Interviewer: The target is a bacterial carbohydrate-binding domain-containing protein: MAIDGRLNEKAWKQAAWTDAFVDIEGDKKPLPLQETRVKMLWDNQYLYIAAQIEEEHIWAYQDQKDQIVYLENDFEVFIDPDGDTENYYELEINAINNTFDLFLPKTYRKGGRAQLKWDIKGLKSAVSVDGTVNDAKDKDKRWIVEIAIPFASLATEDVQPVMPADGSEWRINFSRVNWQHEVGQDGRYSRKRNTKTGKIIPEYNWVWSPQGIINMHYPEYWGKLLFRDESAGKAR

The starting nanobody, numbered sequentially along its chain, is: QLQLVESGGGLVQAGGSMRLSCAASGTITDYLMGWHRQAPGKQRELVAKIYNDETIYDDSVKGRFTISRDNTKNTVYLQMNSLKVEDTAVYYCAADLLQYKDEAYWGQGTQVTVSS

Predicted complex (target, then binder):
Amino acid sequence: MAIDGRLNEKAWKQAAWTDAFVDIEGDKKPLPLQETRVKMLWDNQYLYIAAQIEEEHIWAYQDQKDQIVYLENDFEVFIDPDGDTENYYELEINAINNTFDLFLPKTYRKGGRAQLKWDIKGLKSAVSVDGTVNDAKDKDKRWIVEIAIPFASLATEDVQPVMPADGSEWRINFSRVNWQHEVGQDGRYSRKRNTKTGKIIPEYNWVWSPQGIINMHYPEYWGKLLFRDESAGKAR
Amino acid sequence: QLQLVESGGGLVQAGGSMRLSCAASGTITDYLMGWHRQAPGKQRELVAKIYNDETIYDDSVKGRFTISRDNTKNTVYLQMNSLKVEDTAVYYCAADLLQYKDEAYWGQGTQVTVSS
């Protein structure tokens, strides 16, 4: 399967979209201003994830390796391969295909600490944009993320990979960080500041499976991914 | 309400060394601590960050700068060696909690000027 940010392969066309994302706090907050939907496929080697991200102003300046991508708009993947709420992985990606990843042996609230130098070995990712990046003069439509994660890469020195088979169940969730923006006199985007306090206005967190709290690190509230043979090994 | 105060900036000759300190008003153990810099007319950029025992550096400073922390003193340091004129900037200390997407805490900055 080609990872080029275009979802025109036969297998992708046959895959079902998820429901649209909701606020991380669920029905206590309004529906997201801009829609996000995900498709997933798998074969013997990879988990494939595609996200369609509607966004009227696509901007990303975070292009340095290992920058904290969520300081701008991003798309995020959280994976717990055996569903036990421990030993889970996080991937973040922005509209210019810059990535940030980490491993957590357990949640922060249980004393876990991220391993920031951990990387998804053999990750394939691509982003396509229907619009313009970093051009405030026009209105954009969407960006599409396409990701292939090797199952074998979801491992550390101490944690063996969990290879899915028919009937396997993982915990997974997705998040989109969306910052309100402003445009300076130089035409550049930045995160919007409250005019009274000067502080950055807090982000929206739009997610596939609501958490009930503004915190993605509650794997017990993530969604569940069931692996079935009719989707196996064909990258459909 | 974590407050961060940088110190140790000033004027230094190219090829020289300087150590910046960032004193925090509270416990920093669980924070991703970092140094950023902003040269005139440029965007603020990451220089180095430290979380637990892991350190990450921008390529432009690798081998010359070292970030460290002393959790008992709630202080983060940036040792800058082999300084270049292009290292001239205001240097800012930052603290982030990775589990929350809160706005980072920032210091007021300290000026570093490297003369040729």

Designer: All structures and outcomes here are computed predictions, and none is measured.

Interviewer: Is Asn52Tyr, in the binder's CDR2, a gain-of-affinity mutation?

Designer: Yes, predicted affinity improves. Asn52 hydrogen-bonds to target Arg113 and rests against it, while tyrosine keeps only the packing. Binder Leu46 also gains contact with target Asp66, though binder Glu54 stops packing against target Lys117. In this setting, the ring may offer the arginine a broader surface. This becomes the baseline.

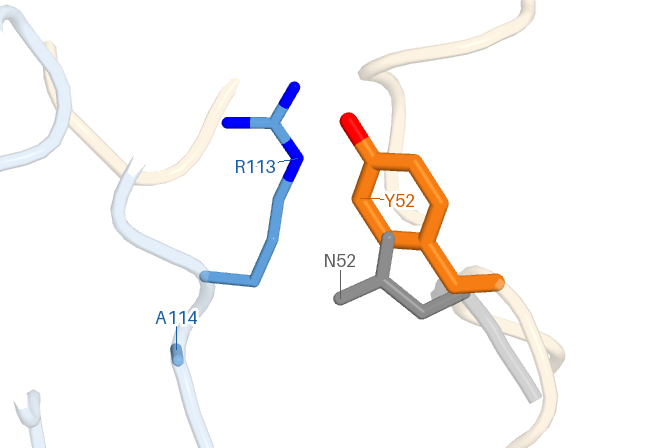
Asn52Tyr beside target Arg113 and Ala114, with the old side chain gray, the new one orange and target residues blue. The close-ups each come from a single predicted structure, whose polar contacts are dashed; the text follows the consensus of the predictions, so the two can differ.

Interviewer: Does Tyr51Gln, next door, favour or disfavour binding?

Designer: It strongly disfavours predicted binding. Tyr51 lies against target Ala114 and Leu116, and with glutamine the binder cannot be placed reliably. A flexible, polar side chain is probably a poor substitute for a ring on this nonpolar patch. Tyr51 stays.

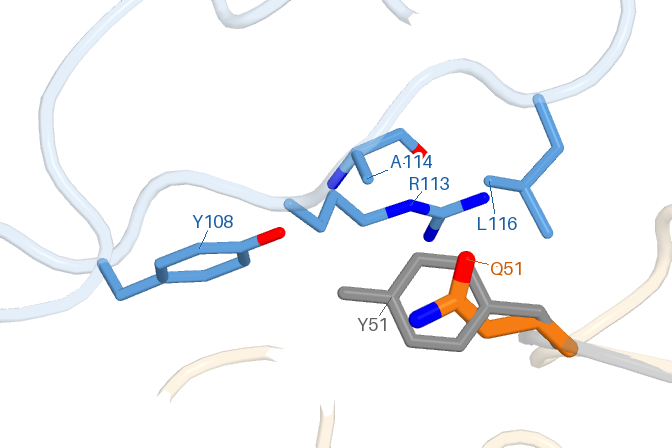
Tyr51Gln with target Tyr108, Arg113, Ala114 and Leu116.

Interviewer: What would you anticipate from Asp58Tyr in CDR2 with Leu98Trp in CDR3?

Designer: A decline in predicted binding. Leu98 touches target Leu116, and tryptophan extends that to target Ile68, Tyr70, Phe100, Leu102, Tyr108 and Ala114, with its backbone hydrogen-bonding to Tyr70. Binder position 58, meanwhile, trades a hydrogen bond to target Gln64 for packing. The lost bond or the added bulk may outweigh the wider contact, but this trial cannot separate them. Neither is kept.

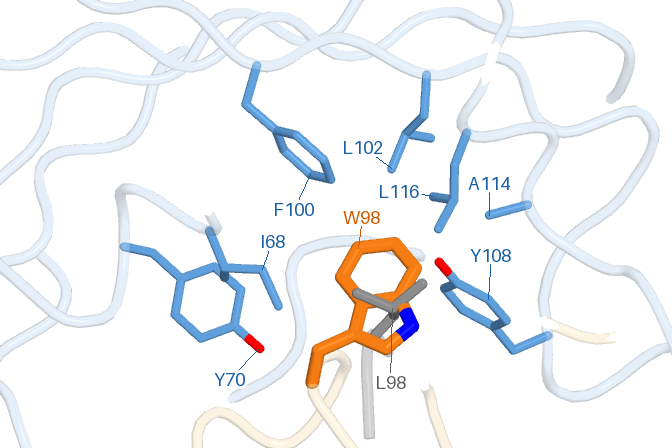
Leu98Trp among target Ile68, Tyr70, Phe100, Tyr108 and Leu116.

Interviewer: Does affinity rise with Tyr52Asn plus Gln99Ala in CDR3?

Designer: No, predicted affinity falls. In the baseline, Tyr52 meets target Arg113 and Gln99 meets target Tyr108, but the variant's placement is too uncertain to read contacts from. Undoing the earlier gain at position 52 could contribute, so alanine cannot be singled out. The baseline stands.

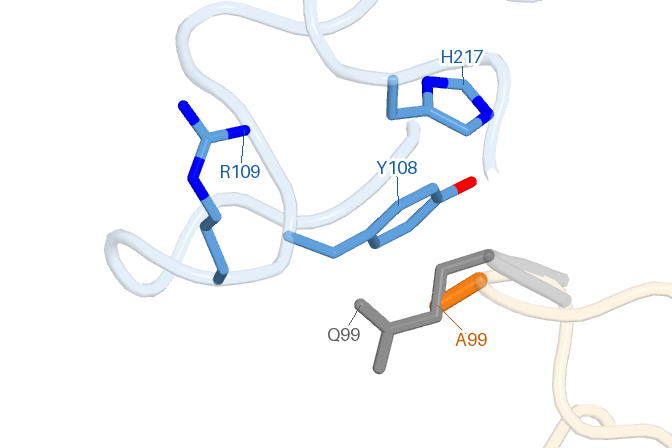
Gln99Ala near target Tyr108, Arg109 and His217.

Interviewer: Is Glu54Tyr, in CDR2, favourable or unfavourable for binding?

Designer: Neither, as predicted binding is about the same. Glu54 lies along target Gln115, Leu116 and Lys117, hydrogen-bonding to the backbone of Leu116 and Lys117. Tyrosine packs against that pair but bonds to target Asp66 instead, and binder Thr55 loses its backbone bond to Lys117. Gains and losses seem to cancel, and Glu54 stays.

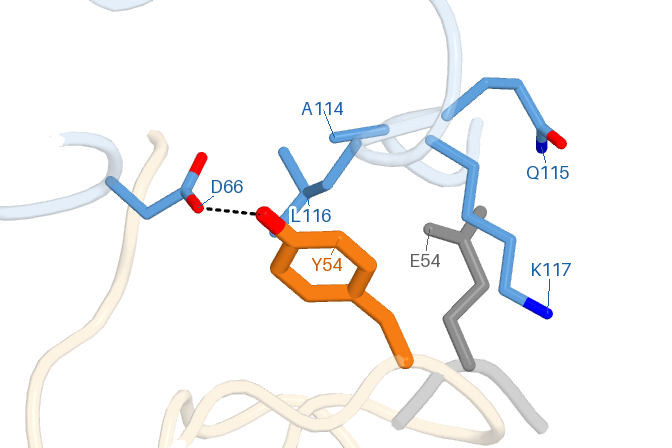
Glu54Tyr with target Asp66, Gln115, Leu116 and Lys117.

Interviewer: What would you expect from Tyr51Met together with Leu98Trp?

Designer: A large decline in modelled binding. Both original residues touch target Leu116, with Tyr51 also covering target Ala114, and the variant has no dependable bound arrangement. Changing both may disrupt the fit around that leucine, though neither mutation is isolated. Both are dropped.

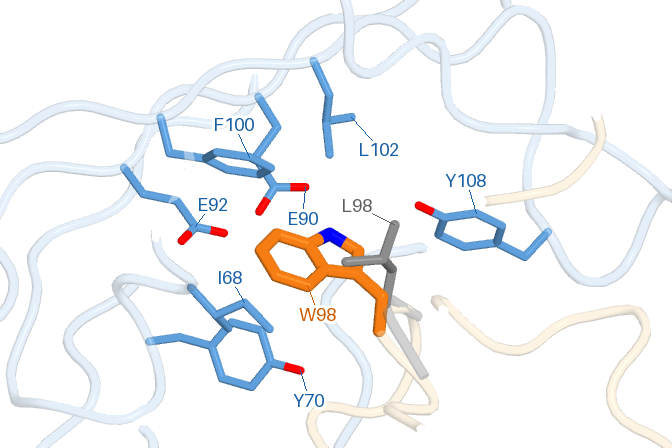
Leu98Trp with target Ile68, Tyr70, Glu90, Glu92, Phe100 and Tyr108.

Interviewer: Is Glu103Asp, in CDR3, a gain-of-affinity mutation?

Designer: Yes, computed affinity improves. Glutamate only rests against target Ile200. Aspartate keeps that contact, adds target Trp179 and forms a salt bridge with target Arg191. The shorter side chain probably positions the same charge better, enough to offset binder Asp102 coming close to the like-charged target Glu203. Asp103 joins the baseline.

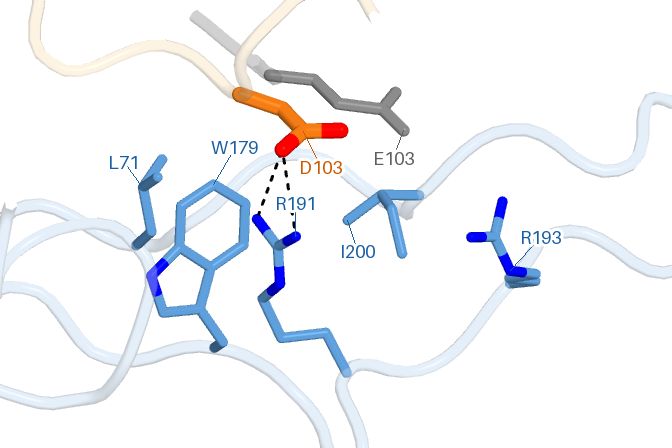
Glu103Asp near target Trp179, Arg191, Arg193 and Ile200.

Interviewer: Does Tyr51His favour or disfavour binding?

Designer: It disfavours binding in the prediction. Tyr51 now contacts target Arg113, Ala114 and Leu116. Histidine holds on to Ala114 and Leu116 and hydrogen-bonds to the Ala114 backbone, but loses Arg113. Binder Gln43 also loses its hydrogen bond to target Arg188. The smaller, more polar ring seems to cover this patch less well, so tyrosine remains.

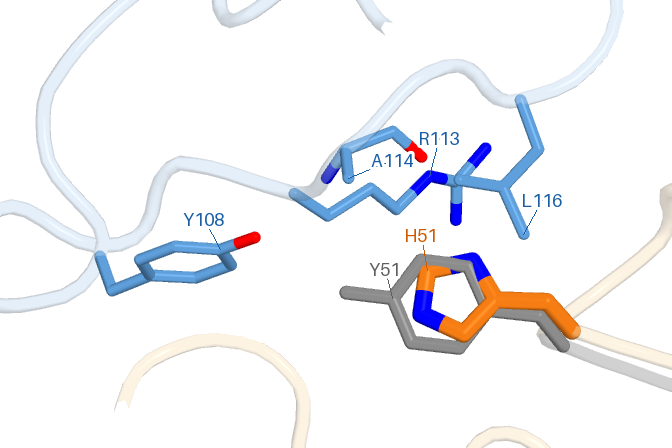
Tyr51His beside target Tyr108, Arg113, Ala114 and Leu116.

Interviewer: What outcome would you anticipate for Asp96Met in CDR3?

Designer: Essentially no change in predicted binding. Aspartate touches target Ile68, and methionine reaches target Leu71 as well. A nonpolar side chain should suit those neighbours, but binder Leu46 loses target Asp66 and binder Leu98 loses target Tyr70, which may cancel the benefit. The baseline keeps Asp96.

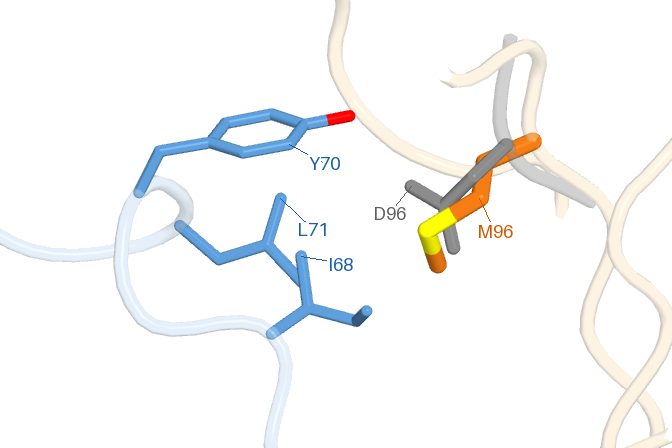
Asp96Met with target Ile68, Tyr70 and Leu71.

Interviewer: Do Tyr51Phe and Asp58Pro together raise affinity?

Designer: No, they sharply reduce predicted affinity. The baseline has Tyr51 against target Arg113, Ala114 and Leu116, and Asp58 bonded to target Gln64. The variant gives no trustworthy placement to compare. Phenylalanine lacks the hydroxyl, while proline removes the carboxylate and constrains the backbone, so either could matter. Neither is carried forward.

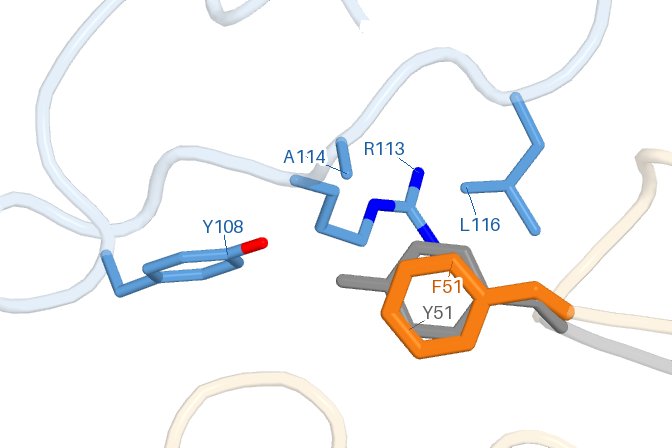
Tyr51Phe near target Tyr108, Arg113, Ala114 and Leu116.

Interviewer: Does Gln99Leu with Tyr100Gln, both in CDR3, help or hinder binding?

Designer: The pair is predicted to hinder it greatly. Gln99 normally sits against target Tyr108, and Tyr100 against target Asn215. After the swap, the binder's position is uncertain. Losing the aromatic ring is a plausible cause, but the leucine may contribute too. The baseline is unchanged.

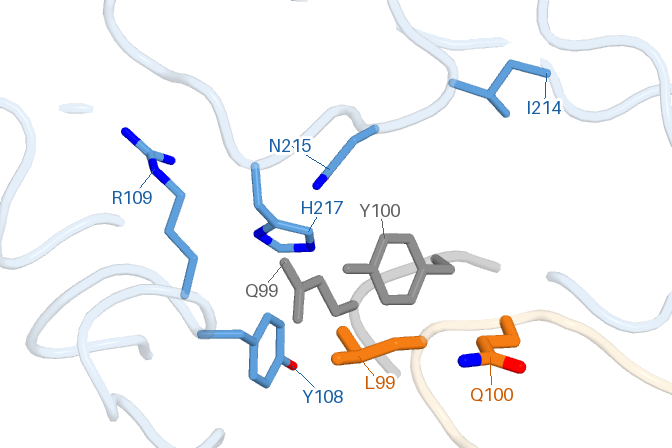
Gln99Leu and Tyr100Gln with target Tyr108, Ile214, Asn215 and His217.

Interviewer: What would you expect from Leu32Ile in CDR1 with Asp58Glu?

Designer: A steep decline in predicted binding. Leu32 touches target Ile68 and Leu116, whereas isoleucine reaches only Leu116. Glu58 merely grazes target Gln64, where aspartate makes a hydrogen bond, and binder Leu98 exchanges target Leu116 for target Phe100. Both mutations preserve chemical character, which suggests that branching or length matters at one site or both. Neither is kept.

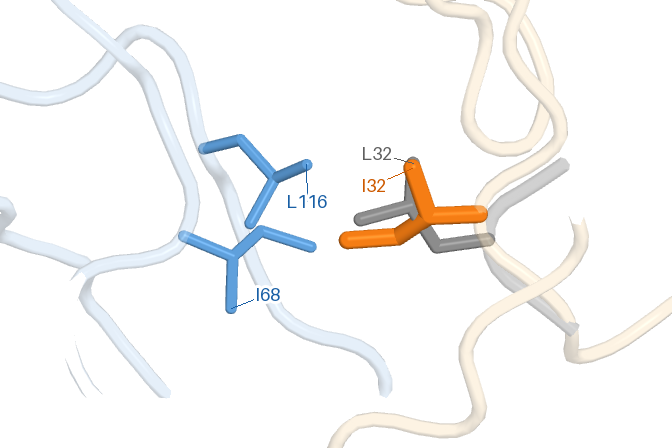
Leu32Ile beside target Ile68 and Leu116.

Interviewer: Is Glu54Tyr with Tyr100Arg a gain-of-affinity combination?

Designer: No, modelled affinity is far lower. Tyr54 again swaps bonds to the target backbone for one to target Asp66. Arg100 gives up the tyrosine's packing against target Asn215 and only brushes target Tyr70. Since Glu54Tyr alone is about neutral on an earlier baseline, arginine is the likelier cause, though it is not isolated. The baseline holds.

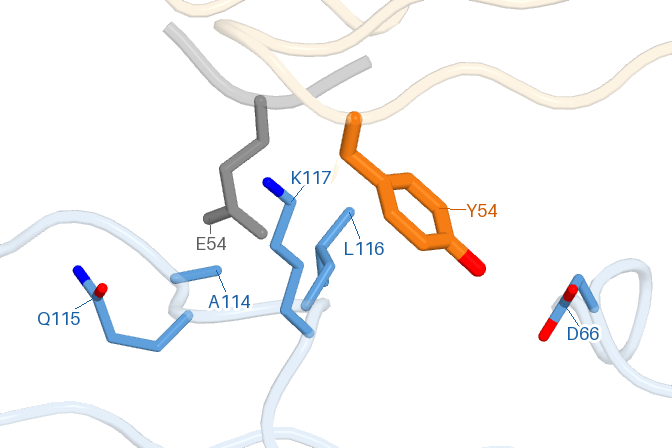
Glu54Tyr near target Asp66, Ala114, Leu116 and Lys117.

Interviewer: Does Ile56Ser in CDR2, combined with Asp96Tyr, favour or disfavour binding?

Designer: It favours predicted binding. Ser56 touches target Asp66, as isoleucine does. Tyr96 keeps target Ile68 and adds Leu71, while binder Leu46 gains Ile68 and binder Leu32 loses its packing. Met96 reaches the same target residues without a gain, so touching Leu71 is not a sufficient explanation. The ring's shape or the small, polar serine may help. Both enter the baseline.

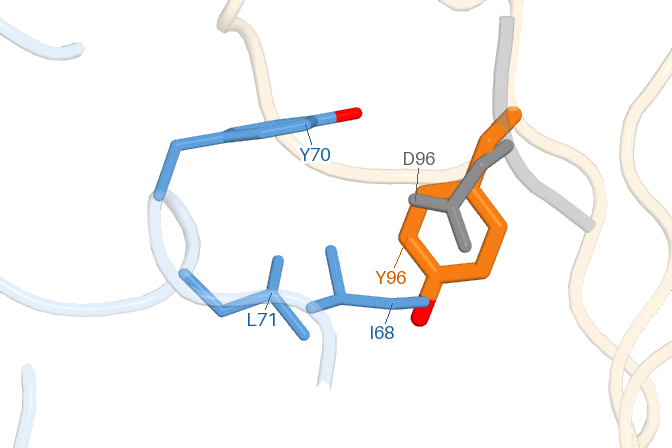
Asp96Tyr with target Ile68, Tyr70 and Leu71.

Interviewer: What do you anticipate for Glu54Met plus Asp103Tyr?

Designer: A large drop in computed binding. Met54 still lies against target Leu116 and Lys117 but loses glutamate's hydrogen bonds to their backbone. Tyr103 touches target Leu71, giving up aspartate's salt bridge with target Arg191 and its contact with Ile200. Packing apparently cannot replace these polar interactions when they go together. Both acidic residues stay.

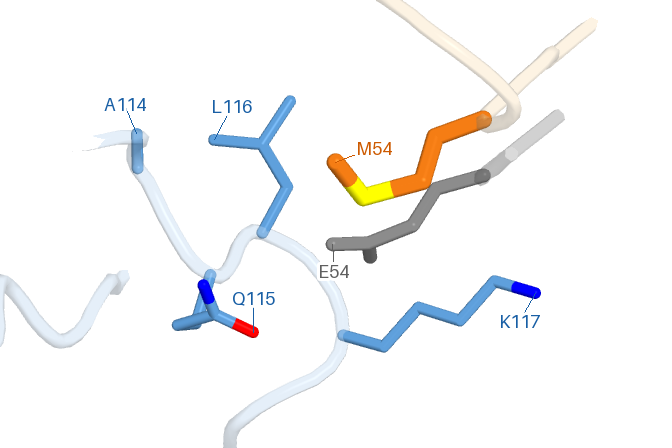
Glu54Met beside target Ala114, Gln115, Leu116 and Lys117.

Interviewer: Does affinity rise with Gln99Ala and Asp102Ser, both in CDR3?

Designer: Yes, it is predicted to improve, though the contacts do not show why. Ala99 meets target Tyr108 just as glutamine does, and binder position 102 only skims target Tyr70, Trp179 and Glu203 before and after. Removing a negative charge near Glu203 might ease repulsion, but neither mutation can take the credit alone. The pair joins the baseline.

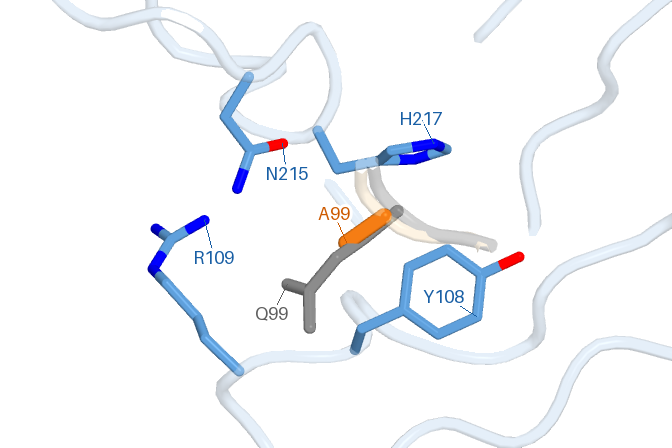
Gln99Ala with target Tyr108, Arg109, Asn215 and His217.

Interviewer: On this baseline, does Tyr52Asn favour or disfavour binding?

Designer: It does neither in the prediction. Asparagine keeps the packing against target Arg113 and adds a hydrogen bond, and binder Asp30 gains a salt bridge to the same arginine. These polar contacts may make up for the ring, whose advantage seems to depend on the surrounding sequence. Tyr52 is retained.

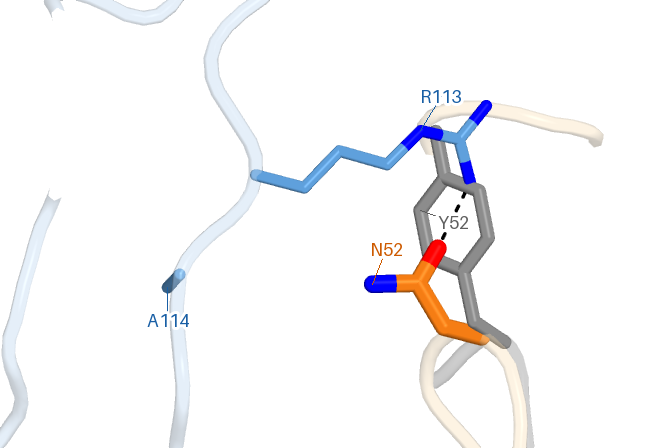
Tyr52Asn beside target Arg113 and Ala114.

Interviewer: Which design ranks best overall?

Designer: The one carrying Asn52Tyr, Ile56Ser, Asp96Tyr, Gln99Ala, Asp102Ser and Glu103Asp. Its predicted binding is far better than that of the starting design, and its interface is modelled with confidence.

Its sequence is: QLQLVESGGGLVQAGGSMRLSCAASGTITDYLMGWHRQAPGKQRELVAKIYYDETSYDDSVKGRFTISRDNTKNTVYLQMNSLKVEDTAVYYCAAYLLAYKSDAYWGQGTQVTVSS

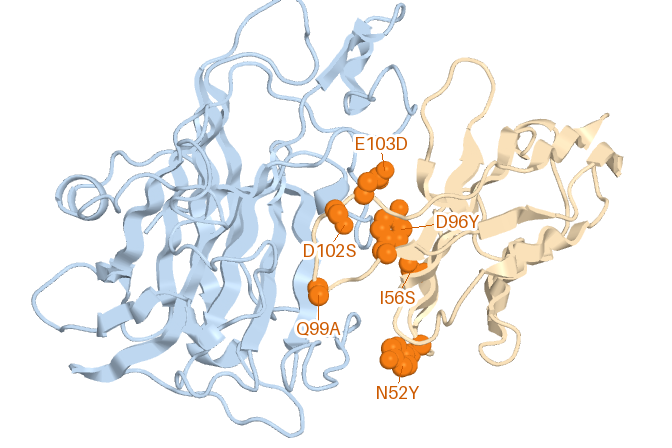
The final complex, with the target pale blue, the binder pale orange and side chains that differ from the start as orange spheres.

Interviewer: What does this target want from a binder?

Designer: The predictions favour a CDR2 that fits the target loop from Arg113 to Lys117. Binder position 51 does best as tyrosine, since glutamine and histidine each fall short, while position 52 accepts tyrosine or, in the final setting, asparagine. Binder Asp53 pairs with target Arg113, and binder Glu54 bonds to the loop's backbone, although tyrosine is tolerated there. Every variant that replaces binder Asp58, the partner of target Gln64, ranks lower, always alongside another mutation.

In CDR3, they favour a short acid at position 103 facing target Arg191. The best design also sets Tyr96 against target Ile68 and Leu71, Leu98 and Ala99 against target Tyr108, and Tyr100 against target Asn215, with a neutral Ser102 near target Glu203. Support for those choices comes from paired mutations. Binder Lys101 forms salt bridges with target Glu76, Glu90 and Glu92, so a positive charge looks well suited there, though no trial varies it.

The predictions argue against tryptophan at binder position 98 and against losing the ring at 100, at least in the combinations tried. They also warn against trading several polar interactions for packing at once, or assuming that a conservative mutation is harmless.